# Tuning a minibinder against an AraC/XylS-type domain

The target is an HTH araC/xylS-type domain-containing protein, named for a helix-turn-helix fold that typically binds DNA. The site is formed mainly by helices, with a few loop residues.

Target sequence: MPAPAEQWASSHGSALVARVLRLIQSDPVRFARLDELTATLHMSERTLRRKLAALGTSFQALLDQARHQQSLHLLHDTRLSISMIAERLGFAESASFRHAFARWTGKRPSDLRR

Starting binder, 65 residues: MSSRSMEDFTELFLALVEKEMARLAAAREGGGEEESEEEEREERRRIWKEANRRLNRFFLLYYSS

Computed backbone of the complex, before any changes:
Amino acid sequence: MPAPAEQWASSHGSALVARVLRLIQSDPVRFARLDELTATLHMSERTLRRKLAALGTSFQALLDQARHQQSLHLLHDTRLSISMIAERLGFAESASFRHAFARWTGKRPSDLRR
Amino acid sequence: MSSRSMEDFTELFLALVEKEMARLAAAREGGGEEESEEEEREERRRIWKEANRRLNRFFLLYYSS
């Protein structure tokens, strides 16, 4: 029998959110593009947007969450430059990553490397 | 703390969301208050934001220690 948490996750759509987050984390550059994500999920953009909105979230919110989590791991566990981290997370420019990071943490990426 | 920390954080995030959604469901049953679809959706948005905020604060405290 599945565990109660797994049953709750299925009935509340947490499985969809988990899958979206794991896909983004597996290839942040590719899955920052909504058309790539929806193709992999085998659903339309409208259907995904509707399902996520019903759960109280959105694709952009989940992308931000995944990028935030992964940035913390990359800053802590690797020696990649800030520029390289931004590129790996699918940001077009490192300035965009720095602004997002400040929004998420109140800190500069360099502050976590001191 | 290794590369599997990213998967651990996703699981923690979802566990926090699950806990808060269960709390909301229990409160609604106990209160008997009528809610519109819009109000329910907004409350779910708040739960997702709060879970994200708690996870980020936990990670920042861990990373700063």
């Amino acid at each position: 029998m599945p565990a109660p948490a797994e049953q709750w996750a299925s009935s509340h759509g947490s499985a969809l959110v988990a899958r979206v987050l794991r896909l983004i984390q597996s290839d942040p550059v590719r899955f920052a593009r909504l058309d790539e994500l929806t193709a992999t999920l085998h659903m339309s953009e409208r259907t995904l947007r509707r399902k996520l909105a019903a759960l109280g979230t959105s694709f952009q919110a989940l992308l931000d969450q995944a990028r935030h989590q992964q940035s913390l791991h990359l800053l802590h566990d690797t020696r990649l430059s800030i520029s390289m981290i931004a590129e790996r997370l699918g940001f077009a420019e490192s300035a965009s990553f720095r602004h997002a990071f400040a929004r998420w943490t109140g800190k500069r990426p360099s502050d976590l490397r001191r | 703390m290794s590369s599997r920390s990213m998967e651990d954080f996703t699981e923690l995030f979802l566990a926090l969301v699950e806990k808060e959604m269960a709390r909301l469901a229990a409160a609604r049953e106990g209160g008997g208050e009528e809610e519109s679809e819009e109000e329910e959706r907004e409350e779910r948005r708040r739960i997702w934001k709060e879970a994200n905020r708690r996870l980020n604060r936990f990670f920042l405290l861990y990373y700063s220690s």

All structures and binding effects here are computed, not measured. Mutations are made in the binder, and each mutant is compared with the parent sequence, the best design so far. The starting binder has no reliably modelled position on the target.

## 1. Position 5

S5, in the binder's first helix, has no dependable contacts. What does S to T at position 5 do?

Predicted binding is essentially unchanged, and the parent sequence stays. The added methyl group leaves the binder's placement uncertain.

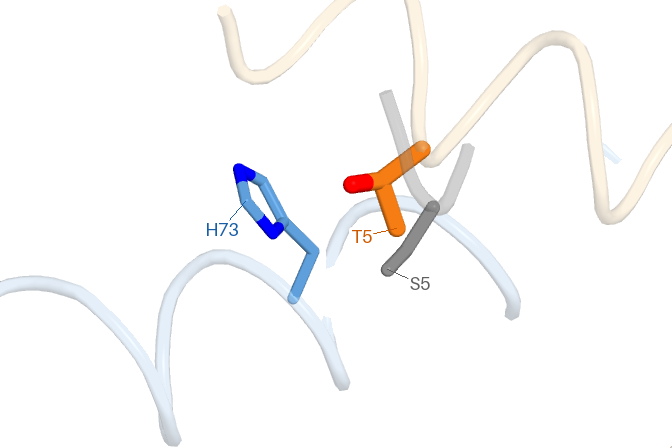
S to T at position 5 near target H73, with the old side chain gray, the new one orange and target residues blue. Here and below, any dashes link polar atoms that lie close in one sampled model; the discussion ignores those that don't recur across predictions.

## 2. Position 44

R44, in the second helix, also has no established partner. How does R to M at position 44 fare?

It makes little difference to predicted binding and is not kept. The binder still has no settled pose, so this says little about the position.

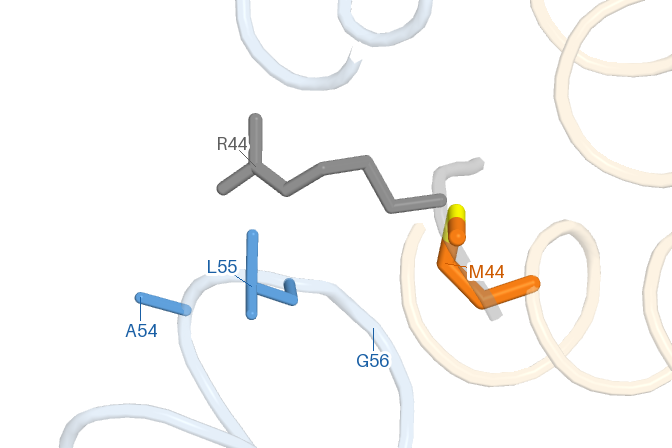
R to M at position 44, with target A54, L55 and G56.

## 3. Position 10

T10, in the first helix, likewise lacks dependable contacts. What follows from T to V at position 10?

The mutation is predicted to strengthen binding, and this mutant becomes the parent sequence. The binder now docks convincingly, with V10 against target A18, L21 and R22. Replacing a hydroxyl with a methyl probably suits the nonpolar patch formed by A18, L21 and the stalk of R22.

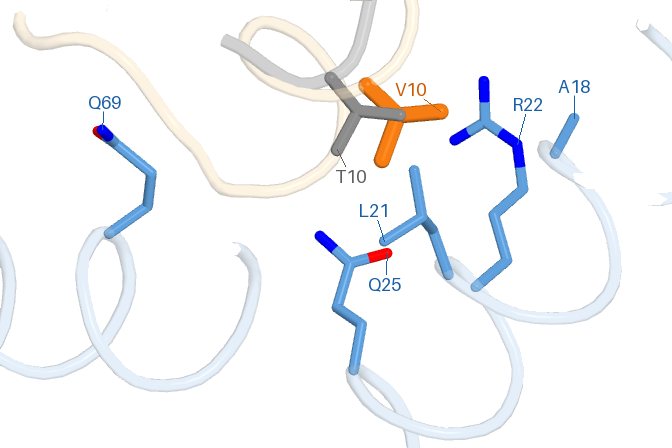
T to V at position 10, with target A18, L21, R22, Q25 and Q69.

## 4. Positions 14 and 52

Binder L14 rests on target V17 and A18, while N52, in the second helix, grazes target Q65. What happens with L to N at position 14 and N to L at position 52?

The pair is predicted to weaken binding sharply and is dropped. No reliable pose remains. A polar amide plausibly suits V17 and A18 poorly, but either mutation could be responsible.

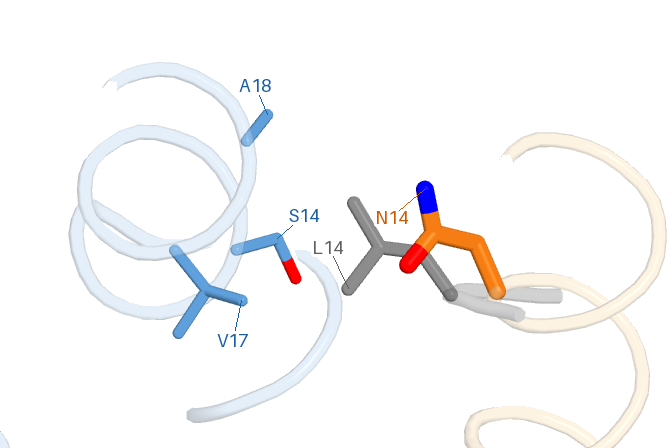
L to N at position 14, overlaid on the parent's pose, with target S14, V17 and A18.

## 5. Position 41

R41, in the second helix, makes no lasting target contact. What is the effect of R to L at position 41?

This is predicted to strengthen binding and joins V10 in the parent sequence. L41 lies against target A54, and binder F9 gains contact with target Q25. Leucine probably covers alanine's methyl group better than a flexible, charged arginine does.

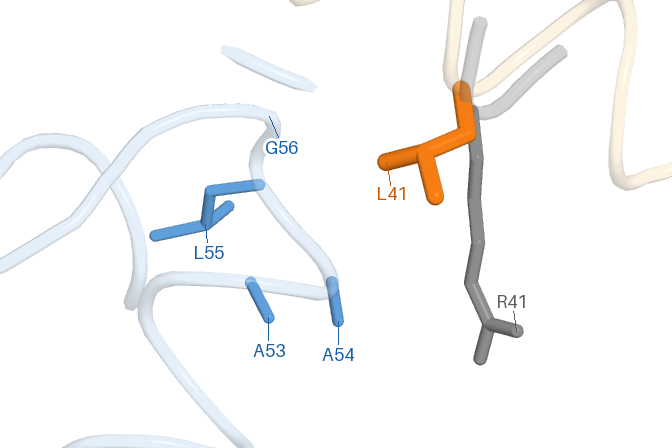
R to L at position 41, with target A53, A54, L55 and G56.

## 6. Position 10

Binder V10 sits against target A18, L21 and R22. How does V to L at position 10 compare?

Leucine is predicted to weaken binding, so valine stays. L10 keeps L21 and R22 but loses A18, and binder F9 loses target Q25 and A66. The longer side chain may shift the helix, suggesting that size matters here alongside hydrophobicity.

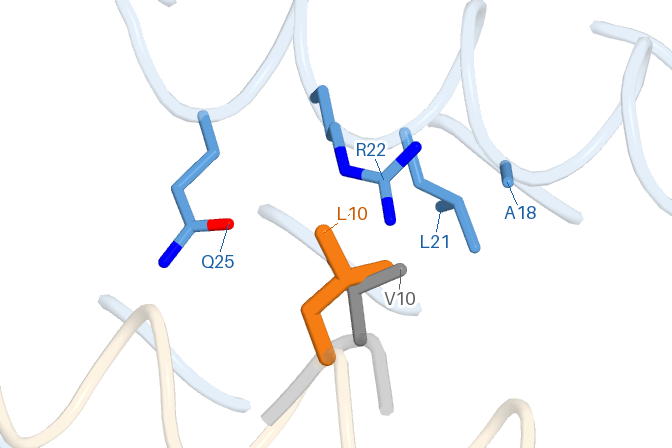
V to L at position 10, with target A18, L21, R22 and Q25.

## 7. Positions 9 and 44

Binder F9 contacts target Q25, Q65, A66 and Q69. Binder R44 hydrogen-bonds to the backbone of target A54 and leans on target L55. What comes of F to Y at position 9 with R to A at position 44?

Together they are predicted to weaken binding, and neither is kept. Y9 hydrogen-bonds to Q65 and retains Q69, but loses Q25 and A66. A44 only brushes target L55 and G56, and binder N56 loses its hydrogen bond to Q65. The losses apparently outweigh the new bond, though the mutations' shares are unknown.

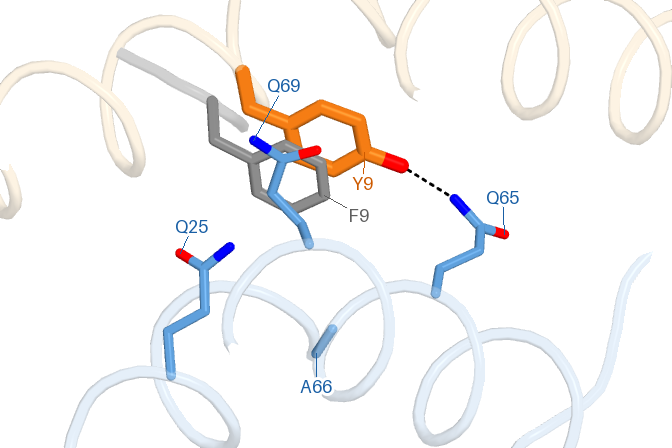
F to Y at position 9, with target Q25, Q65, A66 and Q69.

## 8. Position 44

Given binder R44's contacts with target L55 and the A54 backbone, what does R to H at position 44 do?

The mutant is predicted to weaken binding and is set aside. H44 keeps the backbone hydrogen bond but trades L55 for target W8. The bond alone seems insufficient, and arginine's long stalk against L55 may also matter.

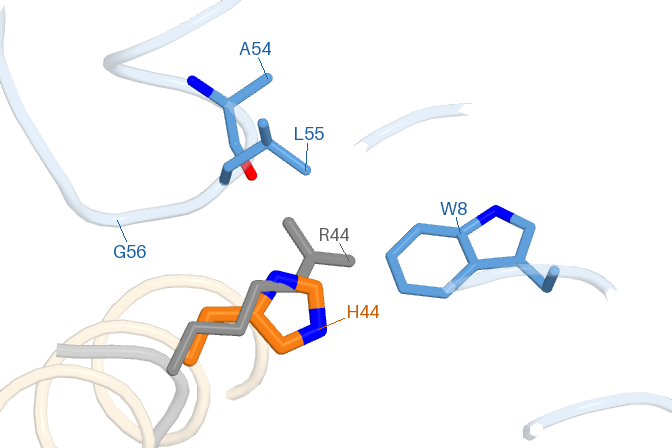
R to H at position 44, with target W8, A54, L55 and G56.

## 9. Positions 14 and 48

Binder L14 covers target V17 and A18. W48, in the second helix, contacts target V17, G56 and T57 and hydrogen-bonds to the target's L55 backbone. What about L to N at position 14 with W to L at position 48?

This combination is predicted to weaken binding greatly and is discarded. The pose becomes uncertain. Leucine lacks tryptophan's broad ring and hydrogen-bond donor, but N14 also appears in mutant 4, so the loss cannot be pinned on position 48.

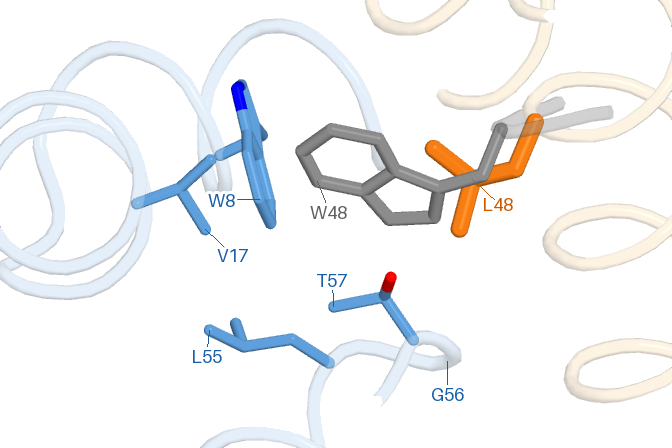
W to L at position 48, overlaid on the parent's pose, with target W8, V17, L55, G56 and T57.

## 10. Positions 9 and 56

Binder F9 touches target Q25, Q65, A66 and Q69. N56, in the second helix, hydrogen-bonds to target Q65 and H68 and rests against H68. How do F to N at position 9 and N to R at position 56 fare?

They are predicted to weaken binding severely, so the parent sequence stands. The binder no longer docks reliably. Losing the aromatic ring, replacing a compact amide with a long cation, or both could explain it.

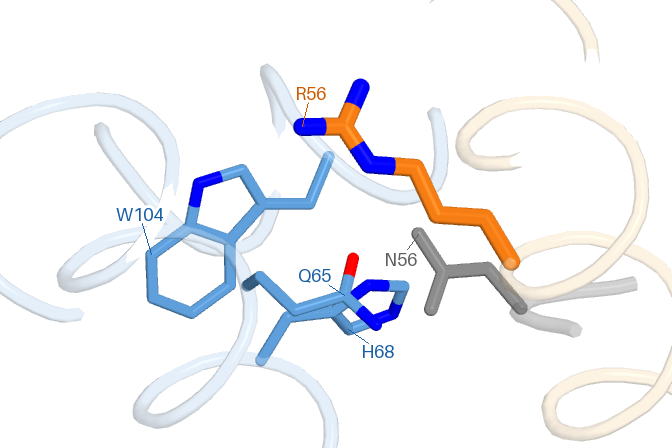
N to R at position 56, with target Q65, H68 and W104.

## 11. Position 44

Binder R44 still engages target A54 and L55. What results from R to I at position 44?

Isoleucine is predicted to weaken binding and is not adopted. Unable to hydrogen-bond through its side chain, it touches target P4 instead. Binder L14, L24 and E37 gain target W8, A5 and P4, respectively. Meanwhile, binder L41 loses target A54, L60 loses K107, and N56 loses its bond to Q65. Arginine may help hold the second helix in place.

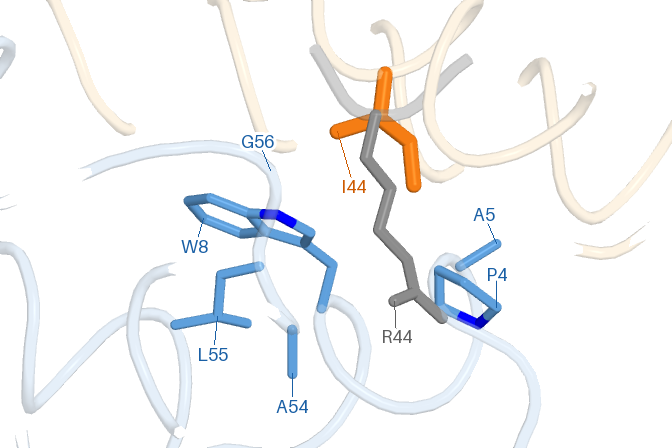
R to I at position 44, with target P4, A5, W8, A54, L55 and G56.

## 12. Position 55

The binder's own L55, in the second helix, only skims target Q65 and Q69. What does L to R at position 55 do?

It is predicted to weaken binding markedly and is dropped. No dependable pose survives. Leucine's light contacts do not explain this, though it may support the binder's own fold.

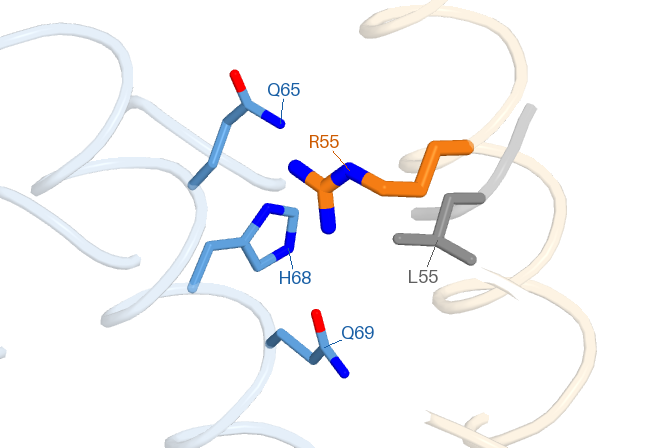
L to R at position 55, with target Q65, H68 and Q69.

## 13. Positions 6 and 65

Binder M6, in the first helix, touches target Q70 and hydrogen-bonds through its backbone to target Q25. Binder S65, at the chain's end, has no stable contact. What follows from M to F at position 6 with S to Q at position 65?

The pair is predicted to strengthen binding greatly, and both enter the parent sequence. F6 lies against target L21, Q25, A66, Q69 and Q70, while binder Q65 remains unengaged. Binder E7 gains packing and a salt bridge with target R22, though F9 loses Q25 and A66. The ring plausibly fills space between target helices, but neither mutation is tested alone.

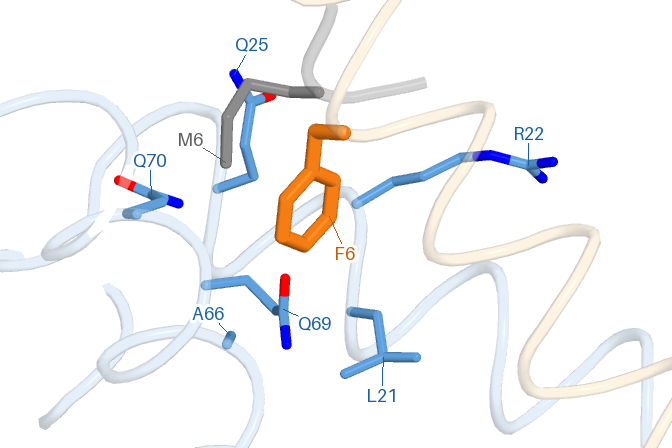
M to F at position 6, with target L21, R22, Q25, A66, Q69 and Q70.

## 14. Positions 30 and 44

Binder G30, in the first helix, has no persistent contact, while R44 engages target L55 and the A54 backbone. What happens with G to A at position 30 and R to A at position 44?

This mutant is predicted to weaken binding substantially and is discarded. Its placement is uncertain. Losing arginine's contacts fits mutants 7, 8 and 11, but losing glycine's flexibility may contribute.

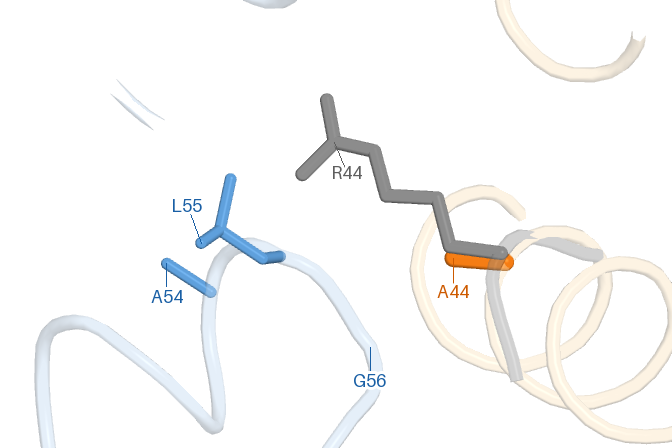
R to A at position 44, overlaid on the parent's pose, with target A54, L55 and G56.

## 15. Position 55

Binder L55 now only grazes target Q69. How does L to Y at position 55 turn out?

Tyrosine is predicted to weaken binding greatly, so leucine stays. Y55 packs against and hydrogen-bonds to Q69, and binder A25 gains target A5, but binder F59 loses Q69. Like arginine, tyrosine is larger and more polar than leucine and may disturb neighbouring side chains.

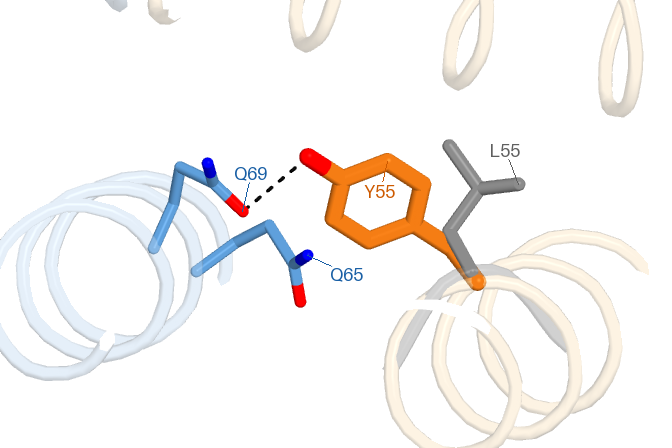
L to Y at position 55, with target Q65 and Q69.

## 16. Position 63

Binder Y63, late in the second helix, lies across target L72, H73 and H76. What does Y to N at position 63 do?

Asparagine is predicted to weaken binding and is not kept. N63 touches only H76, probably because a small amide cannot span the surface the ring covers.

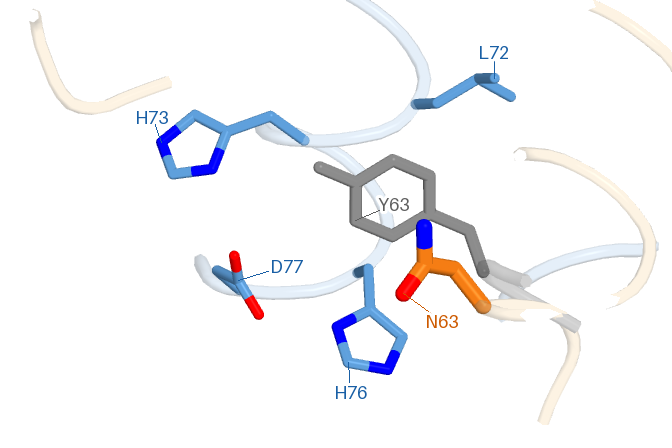
Y to N at position 63, with target L72, H73, H76 and D77.

## The resulting design

Mutant 13 is the best overall, carrying F6, V10, L41 and Q65. It has a confidently modelled interface and is predicted to bind far more strongly than the start.

Final sequence: MSSRSFEDFVELFLALVEKEMARLAAAREGGGEEESEEEELEERRRIWKEANRRLNRFFLLYYSQ

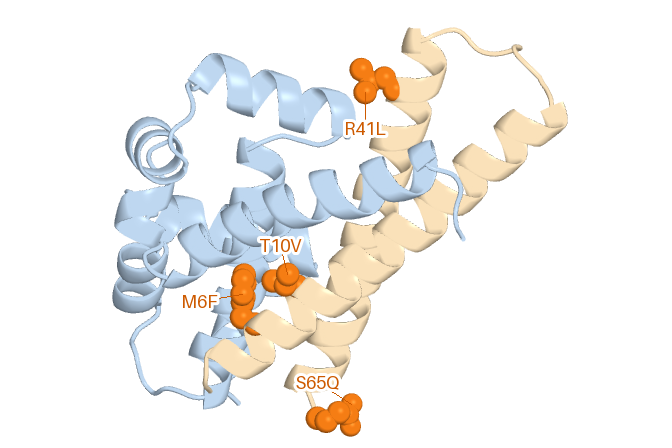
The final complex, with the target pale blue, the binder pale orange and side chains that differ from the start as orange spheres.

On the binder's first helix, the predictions favor a compact nonpolar V10 against target A18 and L21. The best model flanks it with aromatic F6, F9 and F13, nonpolar L14 on target V17 and A18, and acidic E7 paired with target R22.

On the second helix, they favor leucine at 41 against target A54, arginine at 44 reaching that residue's backbone, leucine at 55, and a broad ring at 63 across target L72, H73 and H76. Binder W48 and N56 supply packing and hydrogen bonds, and F59 and L60 add nonpolar contact, though none is tested alone.

The predictions argue against lengthening position 10, shortening 44 or 63, putting large polar residues at 55, and gaining a hydrogen bond at the expense of existing packing.